# Fitting a minibinder to a tail fiber assembly protein

How does a small protein cover a surface where greasy side chains lie among acids and amides? Nonpolar groups favor burial, while polar ones give up their water only at a cost, unless they find a new partner. That was the problem posed by a largely helical site on a tail fiber assembly protein from Enterobacterales.

The target sequence: DKWDGEKWVTDTEAQHGTAVEAAEAQRQSLIDAAMASISLIQLKLQAGRKPTQAETTRLNAVLDYIDAVTATDTSTAPDVIWPELPEA

The starting 70-residue minibinder: NNHPSPAERVRNAVADQVVGLFLDLGQAAKQIGNEALLRWLHRRFERLARRGPLPAAARRRLRAFRRLMQ

Predicted structure:
């Protein structure tokens, strides 16, 4: 237990806060990996090249994954269920 | 309150990365005339904005994206 300035608080709230911080760090790690997985496709698009059908399918799948990871609720930490990145 | 927690700071930083990616891809899509991708990205970006208030940097990127649609 620890004192929060008004009452004693069980370590359960501190444990949840730590779990939420870890979940947000995981979200960042997942987003970083997803962005890295399409970085060549992004580079090609920024260079003005039209993506192939395979590249378009991959890009759409990874962008859908990024949206799902971004939308994932971390308030349920440590019981967060993350989407899985589709394999190339 | 106006002082984000450490977890909130990380979440905001991730949101900024995501919207930055969407803006970068939107600019590329516009330049090569890929209207389907541009429209798809726009829908995703607007969905993100409806889920809750965006950090200031992300709001600026959303405004920039909306200008691409004009």
């Amino acid at each position: 237990d620890k004192w929060d300035g008004e009452k004693w608080v069980t370590d359960t709230e501190a444990q949840h806060g730590t779990a939420v911080e870890a979940a947000e760090a995981q979200r960042q790690s997942l987003i970083d990996a997803a962005m890295a997985s399409i970085s060549l496709i992004q580079l090609k698009l920024q260079a003005g090249r039209k993506p192939t059908q395979a590249e378009t399918t991959r890009l759409n799948a990874v962008l859908d994954y990024i949206d799902a990871v971004t939308a994932t609720d971390t308030s349920t930490a440590p019981d967060v269920i993350w989407p899985e990145l589709p394999e190339a | 309150n106006n002082h984000p927690s450490p977890a909130e700071r990380v979440r905001n930083a991730v949101a900024d990365q995501v919207v930055g990616l969407f803006l970068d891809l939107g600019q590329a899509a516009k330049q090569i005339g890929n209207e389907a991708l541009l429209r798809w990205l726009h829908r995703r970006f607007e969905r993100l904005a409806r889920r809750g208030p965006l950090p200031a940097a992300a709001r600026r990127r959303l405004r920039a994206f909306r200008r691409l649609m004009q």

All the structures and binding outcomes here were computed, and none was measured. In each round, a mutation was made in the parent, meaning the best design so far, and judged against it.

## The middle of the first helix

We begin with V18W. In the parent, this binder valine rested against the target's I31 and I66. Predicted affinity decreased sharply, and the variant could not be placed reliably on the target. Tryptophan was probably too large for the space between those isoleucines.

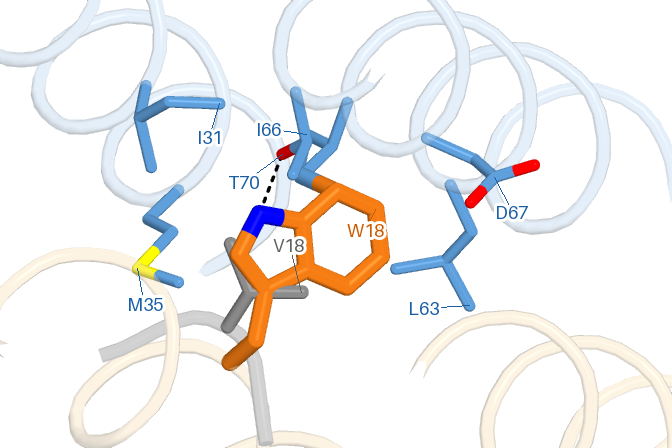
V18W is shown with the old side chain in gray, the new one in orange, and target residues, including I31 and I66, in blue. Each close-up shows one of several predicted models, with close polar atoms joined by dashes; a bond that most other predictions lack is treated as absent in the text.

Round 2 made V18I, adding a single carbon to the same valine beside target I31 and I66. This too was expected to be a much weaker binder. The isoleucine kept both partners and reached target T70. Elsewhere, binder L21 met target I38, and binder A7 left target E21. The contacts gave no clear explanation, but the two rounds together suggested little tolerance for anything larger than valine.

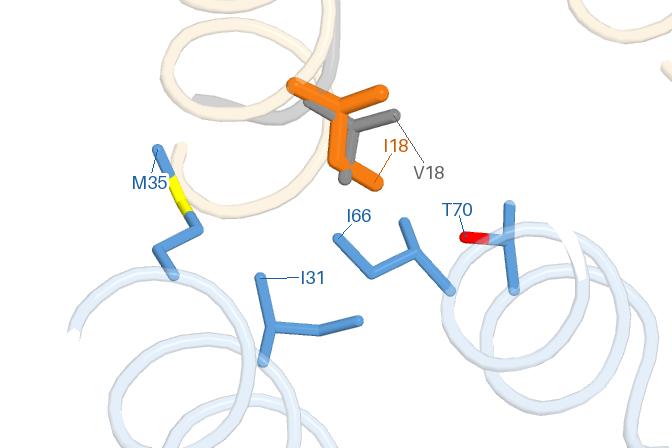
V18I is shown among target I31, M35, I66 and T70.

One helical turn earlier, V14L replaced a valine that lay against the target's R27, Q28 and I31. The result was a large decrease in predicted affinity, with no trustworthy model of the complex. Leucine is longer and branches farther from the backbone, so it may have kept the helices from settling together.

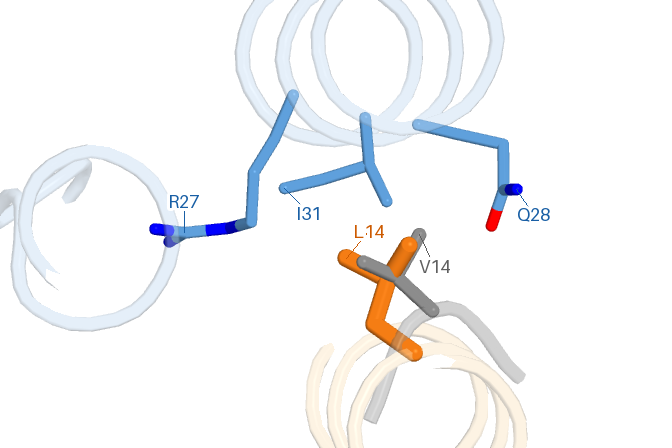
V14L is shown beside target R27, Q28 and I31.

## The start of the first helix

Round 4 brought A7E, at an alanine in contact with target V20, E21 and E24. Predicted affinity fell steeply. The glutamate kept those neighbors but put its negative charge near that of E21. Repulsion plausibly contributed, and new contacts from binder L21, F22 and W40 did not make up the loss.

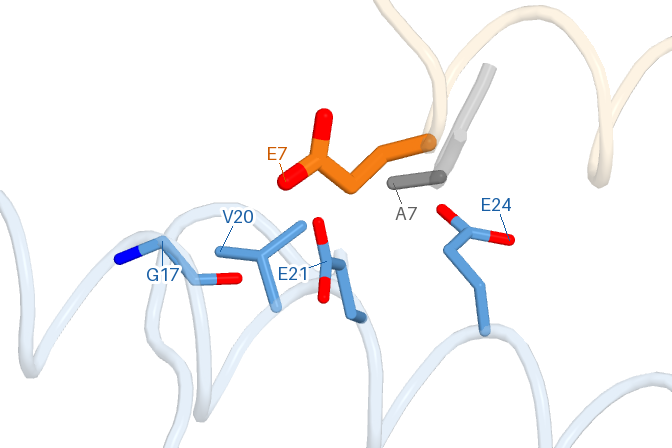
A7E is shown with target V20, E21 and E24.

What about an uncharged side chain? A7L replaced the same alanine, next to target V20, E21 and E24. The variant was expected to be a weaker binder, though the drop was smaller. Leucine touched V20 and E24 but not E21, while binder W40 gained target N60 and binder V14 lost target I31. In this parent, bulk alone seemed to carry a cost at position 7.

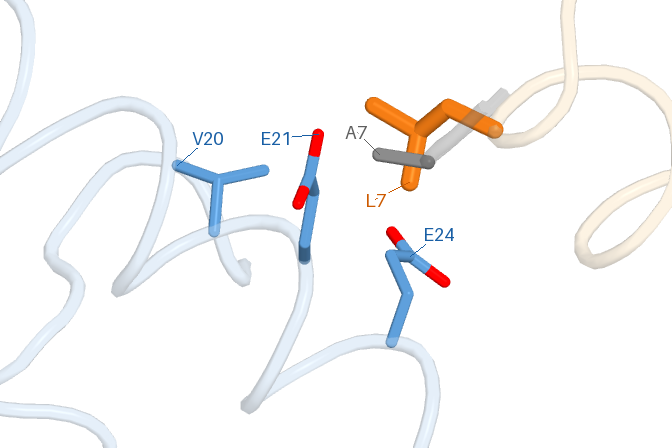
A7L is shown next to target V20, E21 and E24.

In round 6, V10M changed a valine whose only partner was target E24. Predicted affinity increased, and this variant became the parent. Methionine kept E24 and extended to target A25, although binder A7 lost its contact with target E21. The longer, flexible side chain probably covered more of the target helix, including the nonpolar stem of E24.

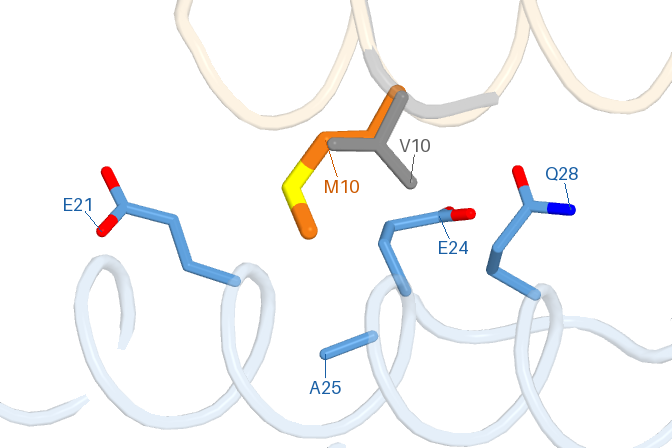
V10M is shown near target E24 and A25.

## Along the first helix

Next came L25Q, at a leucine that spanned the target's Q42 and L63. A far weaker binder was predicted, and no dependable bound arrangement emerged. The likely cause was a polar amide taking the place of a hydrocarbon that had suited L63.

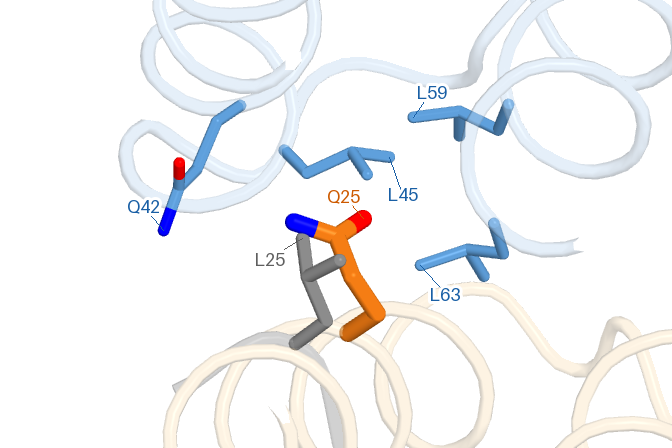
L25Q is shown among target Q42, L45, L59 and L63.

Round 8 tried M10F, where methionine lay across target E24 and A25. Predicted affinity decreased greatly, so methionine stayed. Phenylalanine touched the same residues, while binder V14 slipped away from target I31. The rigid ring may have fitted this parent poorly, but the contacts alone did not account for so large a drop.

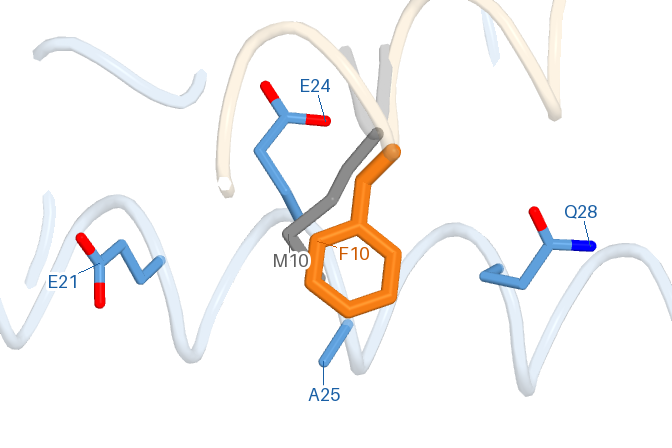
M10F is shown with target E21, E24, A25 and Q28.

## The second helix

Round 9 introduced W40N. In the parent, this tryptophan leaned on the target's L63 and D64. Predicted affinity increased substantially, and the new parent carried V10M/W40N.

The asparagine only grazed target N60 and L63, but the surrounding interface shifted. Binder R44 settled against L63, and binder R51 formed a hydrogen bond to the backbone of target A71 while giving up a salt bridge to target D67. Binder V14 and L25 lost contact with target I31 and L63, respectively. Removing the bulky ring may have let the second helix sit more comfortably. Notice that V14 had also left I31 in rounds 5 and 8, so that contact alone was a poor guide to the outcome.

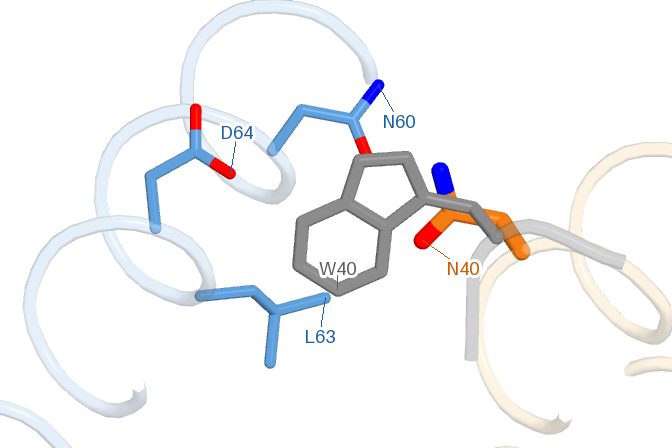
W40N is shown beside target N60, L63 and D64.

R51Q then replaced the arginine that touched target A71 and bonded to its backbone. Predicted affinity was essentially unchanged, and the parent was kept. Glutamine scarcely reached A71, which suggested that the hydrogen bond was worth little, perhaps because water competes well at the edge of an interface.

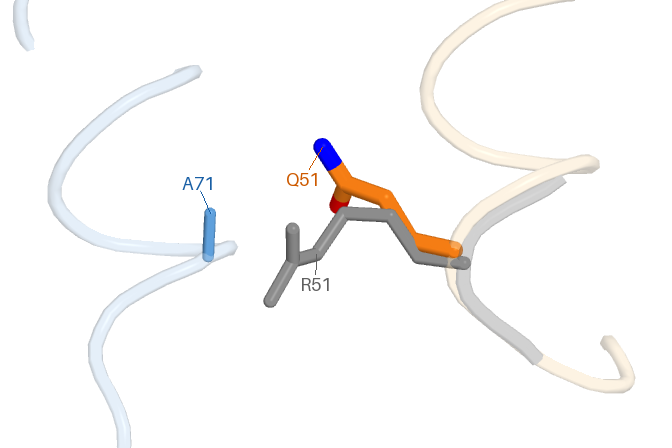
R51Q is shown with target A71.

## Back at the start of the first helix

Round 11 made M10Y, again at the methionine covering target E24 and A25. The variant was expected to bind about as well as the parent and was not carried forward. Tyrosine retained both contacts and added target Q28. A ring could evidently fit here. Its difference from phenylalanine might have come from the hydroxyl group or from the intervening W40N mutation.

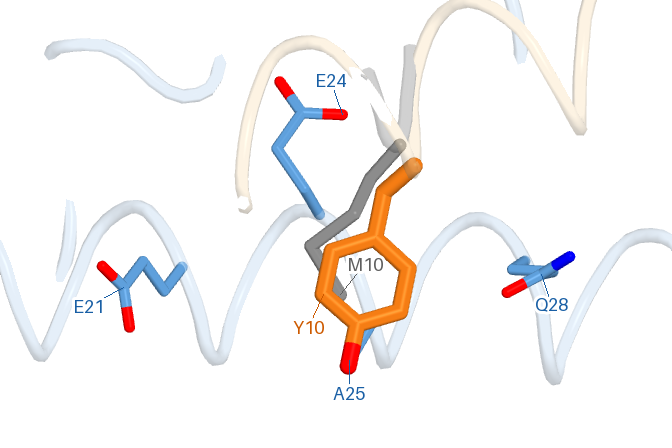
M10Y is shown near target E24, A25 and Q28.

M10H put a smaller polar ring in place of that methionine, alongside target E24 and A25. Predicted affinity held steady, and methionine remained. Histidine kept those neighbors and hydrogen-bonded to target Q28, but binder Q17 lost its own bond to Q28 and its contact with target M35. Binder R51 also lost its bond to target A71. The gains and losses may have roughly cancelled.

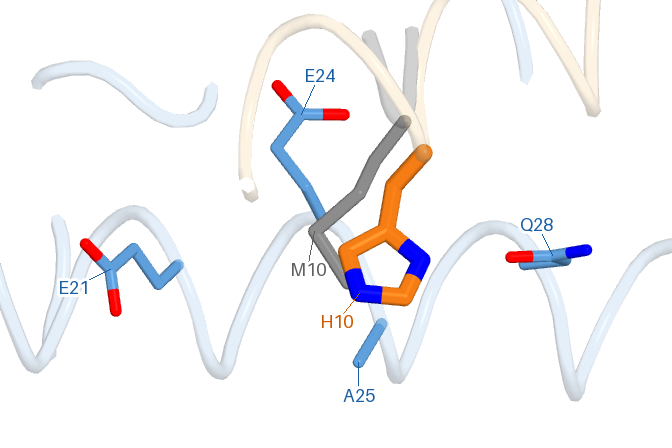
M10H is shown alongside target E24, A25 and Q28.

Round 13 repeated A7E, in a parent whose alanine only brushed target V20, E21 and E24. This time there was no appreciable change in predicted affinity, and alanine was retained. Glutamate contacted V20 and E21, with the like charges still close. Repulsion alone therefore could not explain round 4. Perhaps the interface with V10M/W40N depended less on this end of the helix.

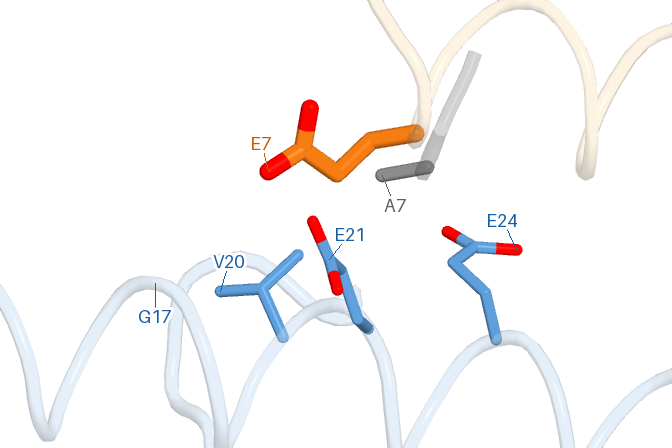
A7E is shown beside target G17, V20, E21 and E24.

## The target loop and the rim

I32V shortened an isoleucine on the binder's first helix that sat against G48, in a target loop. Predicted affinity stayed about level, and the parent stood. Valine still reached G48, so the extra carbon appeared dispensable. Elsewhere, binder N40 gained a hydrogen bond to target N60, and binder F22 lost contact with target L63.

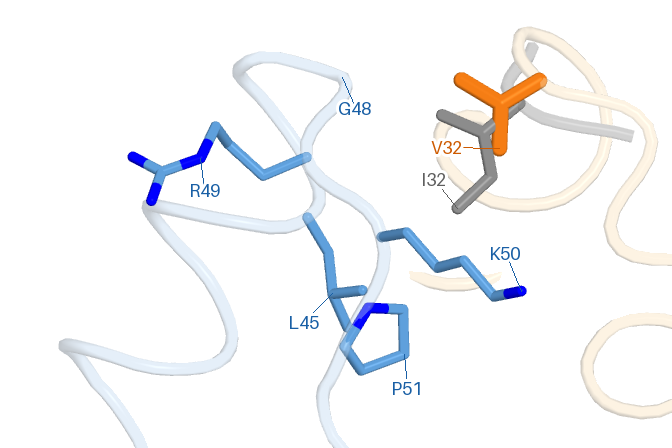
I32V is shown with target L45, G48, R49, K50 and P51.

On the second helix, R51I removed the arginine that bonded to the backbone of target A71. The variant was expected to be neither a stronger nor a weaker binder, and arginine stayed. Isoleucine touched A71 without the hydrogen bond, again implying that neither the bond nor the charge was essential.

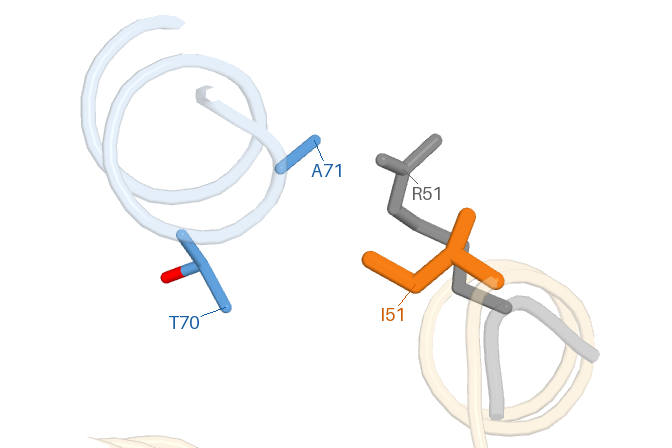
R51I is shown next to target T70 and A71.

Round 16 made I32T, at the isoleucine resting on target G48. Predicted affinity hardly moved, and the mutation was not kept. Threonine, similar in shape to valine, preserved the contact. Its hydroxyl group could probably remain in water at this edge of the site.

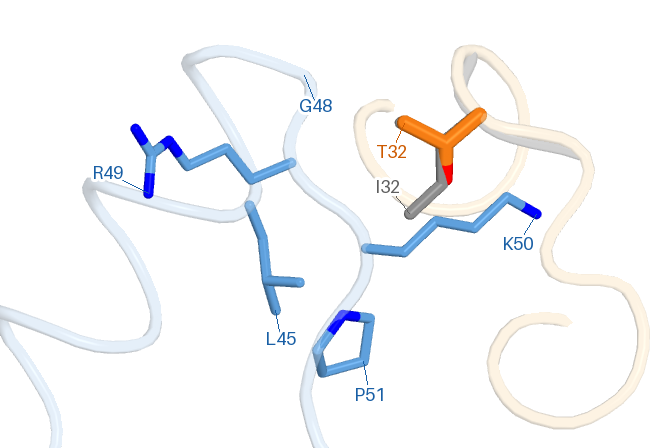
I32T is shown near target G48, R49, K50 and P51.

## The whole interface

The best design overall carried V10M/W40N and was expected to be a much stronger binder than the starting design, with a confidently modelled interface.

Its sequence: NNHPSPAERMRNAVADQVVGLFLDLGQAAKQIGNEALLRNLHRRFERLARRGPLPAAARRRLRAFRRLMQ

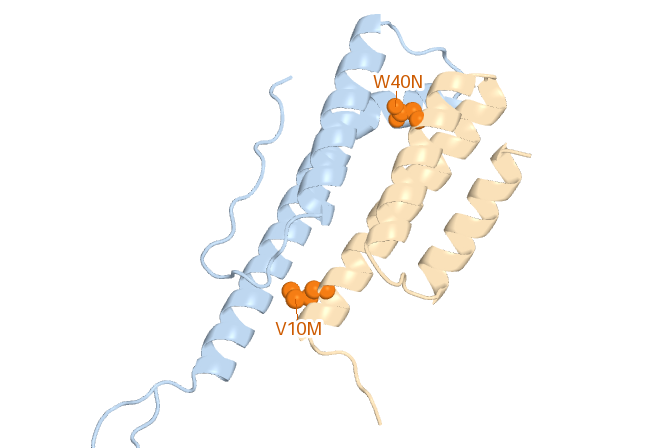
The final complex is shown with the target in pale blue, the binder in pale orange, and the side chains from V10M/W40N as orange spheres.

So what did this target want? The predictions favored a nonpolar stripe along the binder's first helix: compact valines at 14 and 18 against target R27, Q28, I31 and I66, and leucine at 25 beside target Q42. Position 10 did better with methionine than valine, and accepted tyrosine or histidine once N40 was present. At position 40, small, polar asparagine was strongly preferred to tryptophan.

Polar partners completed the modelled interface. Binder Q17 hydrogen-bonded to target Q28 and D32, while binder R11, R44 and R47 formed salt bridges with the target acids E24, D64 and D67, although none of these positions was varied. Binder positions 32 and 51 tolerated every replacement tried.

The predictions argued against enlarging the binder's V14 or V18, or putting glutamine at 25. They also disfavored phenylalanine at 10 and leucine or glutamate at 7 while W40 was present. Glutamate at 7 was later tolerated, so alanine was the safer choice there, and the cost of a mutation could depend on the parent that received it.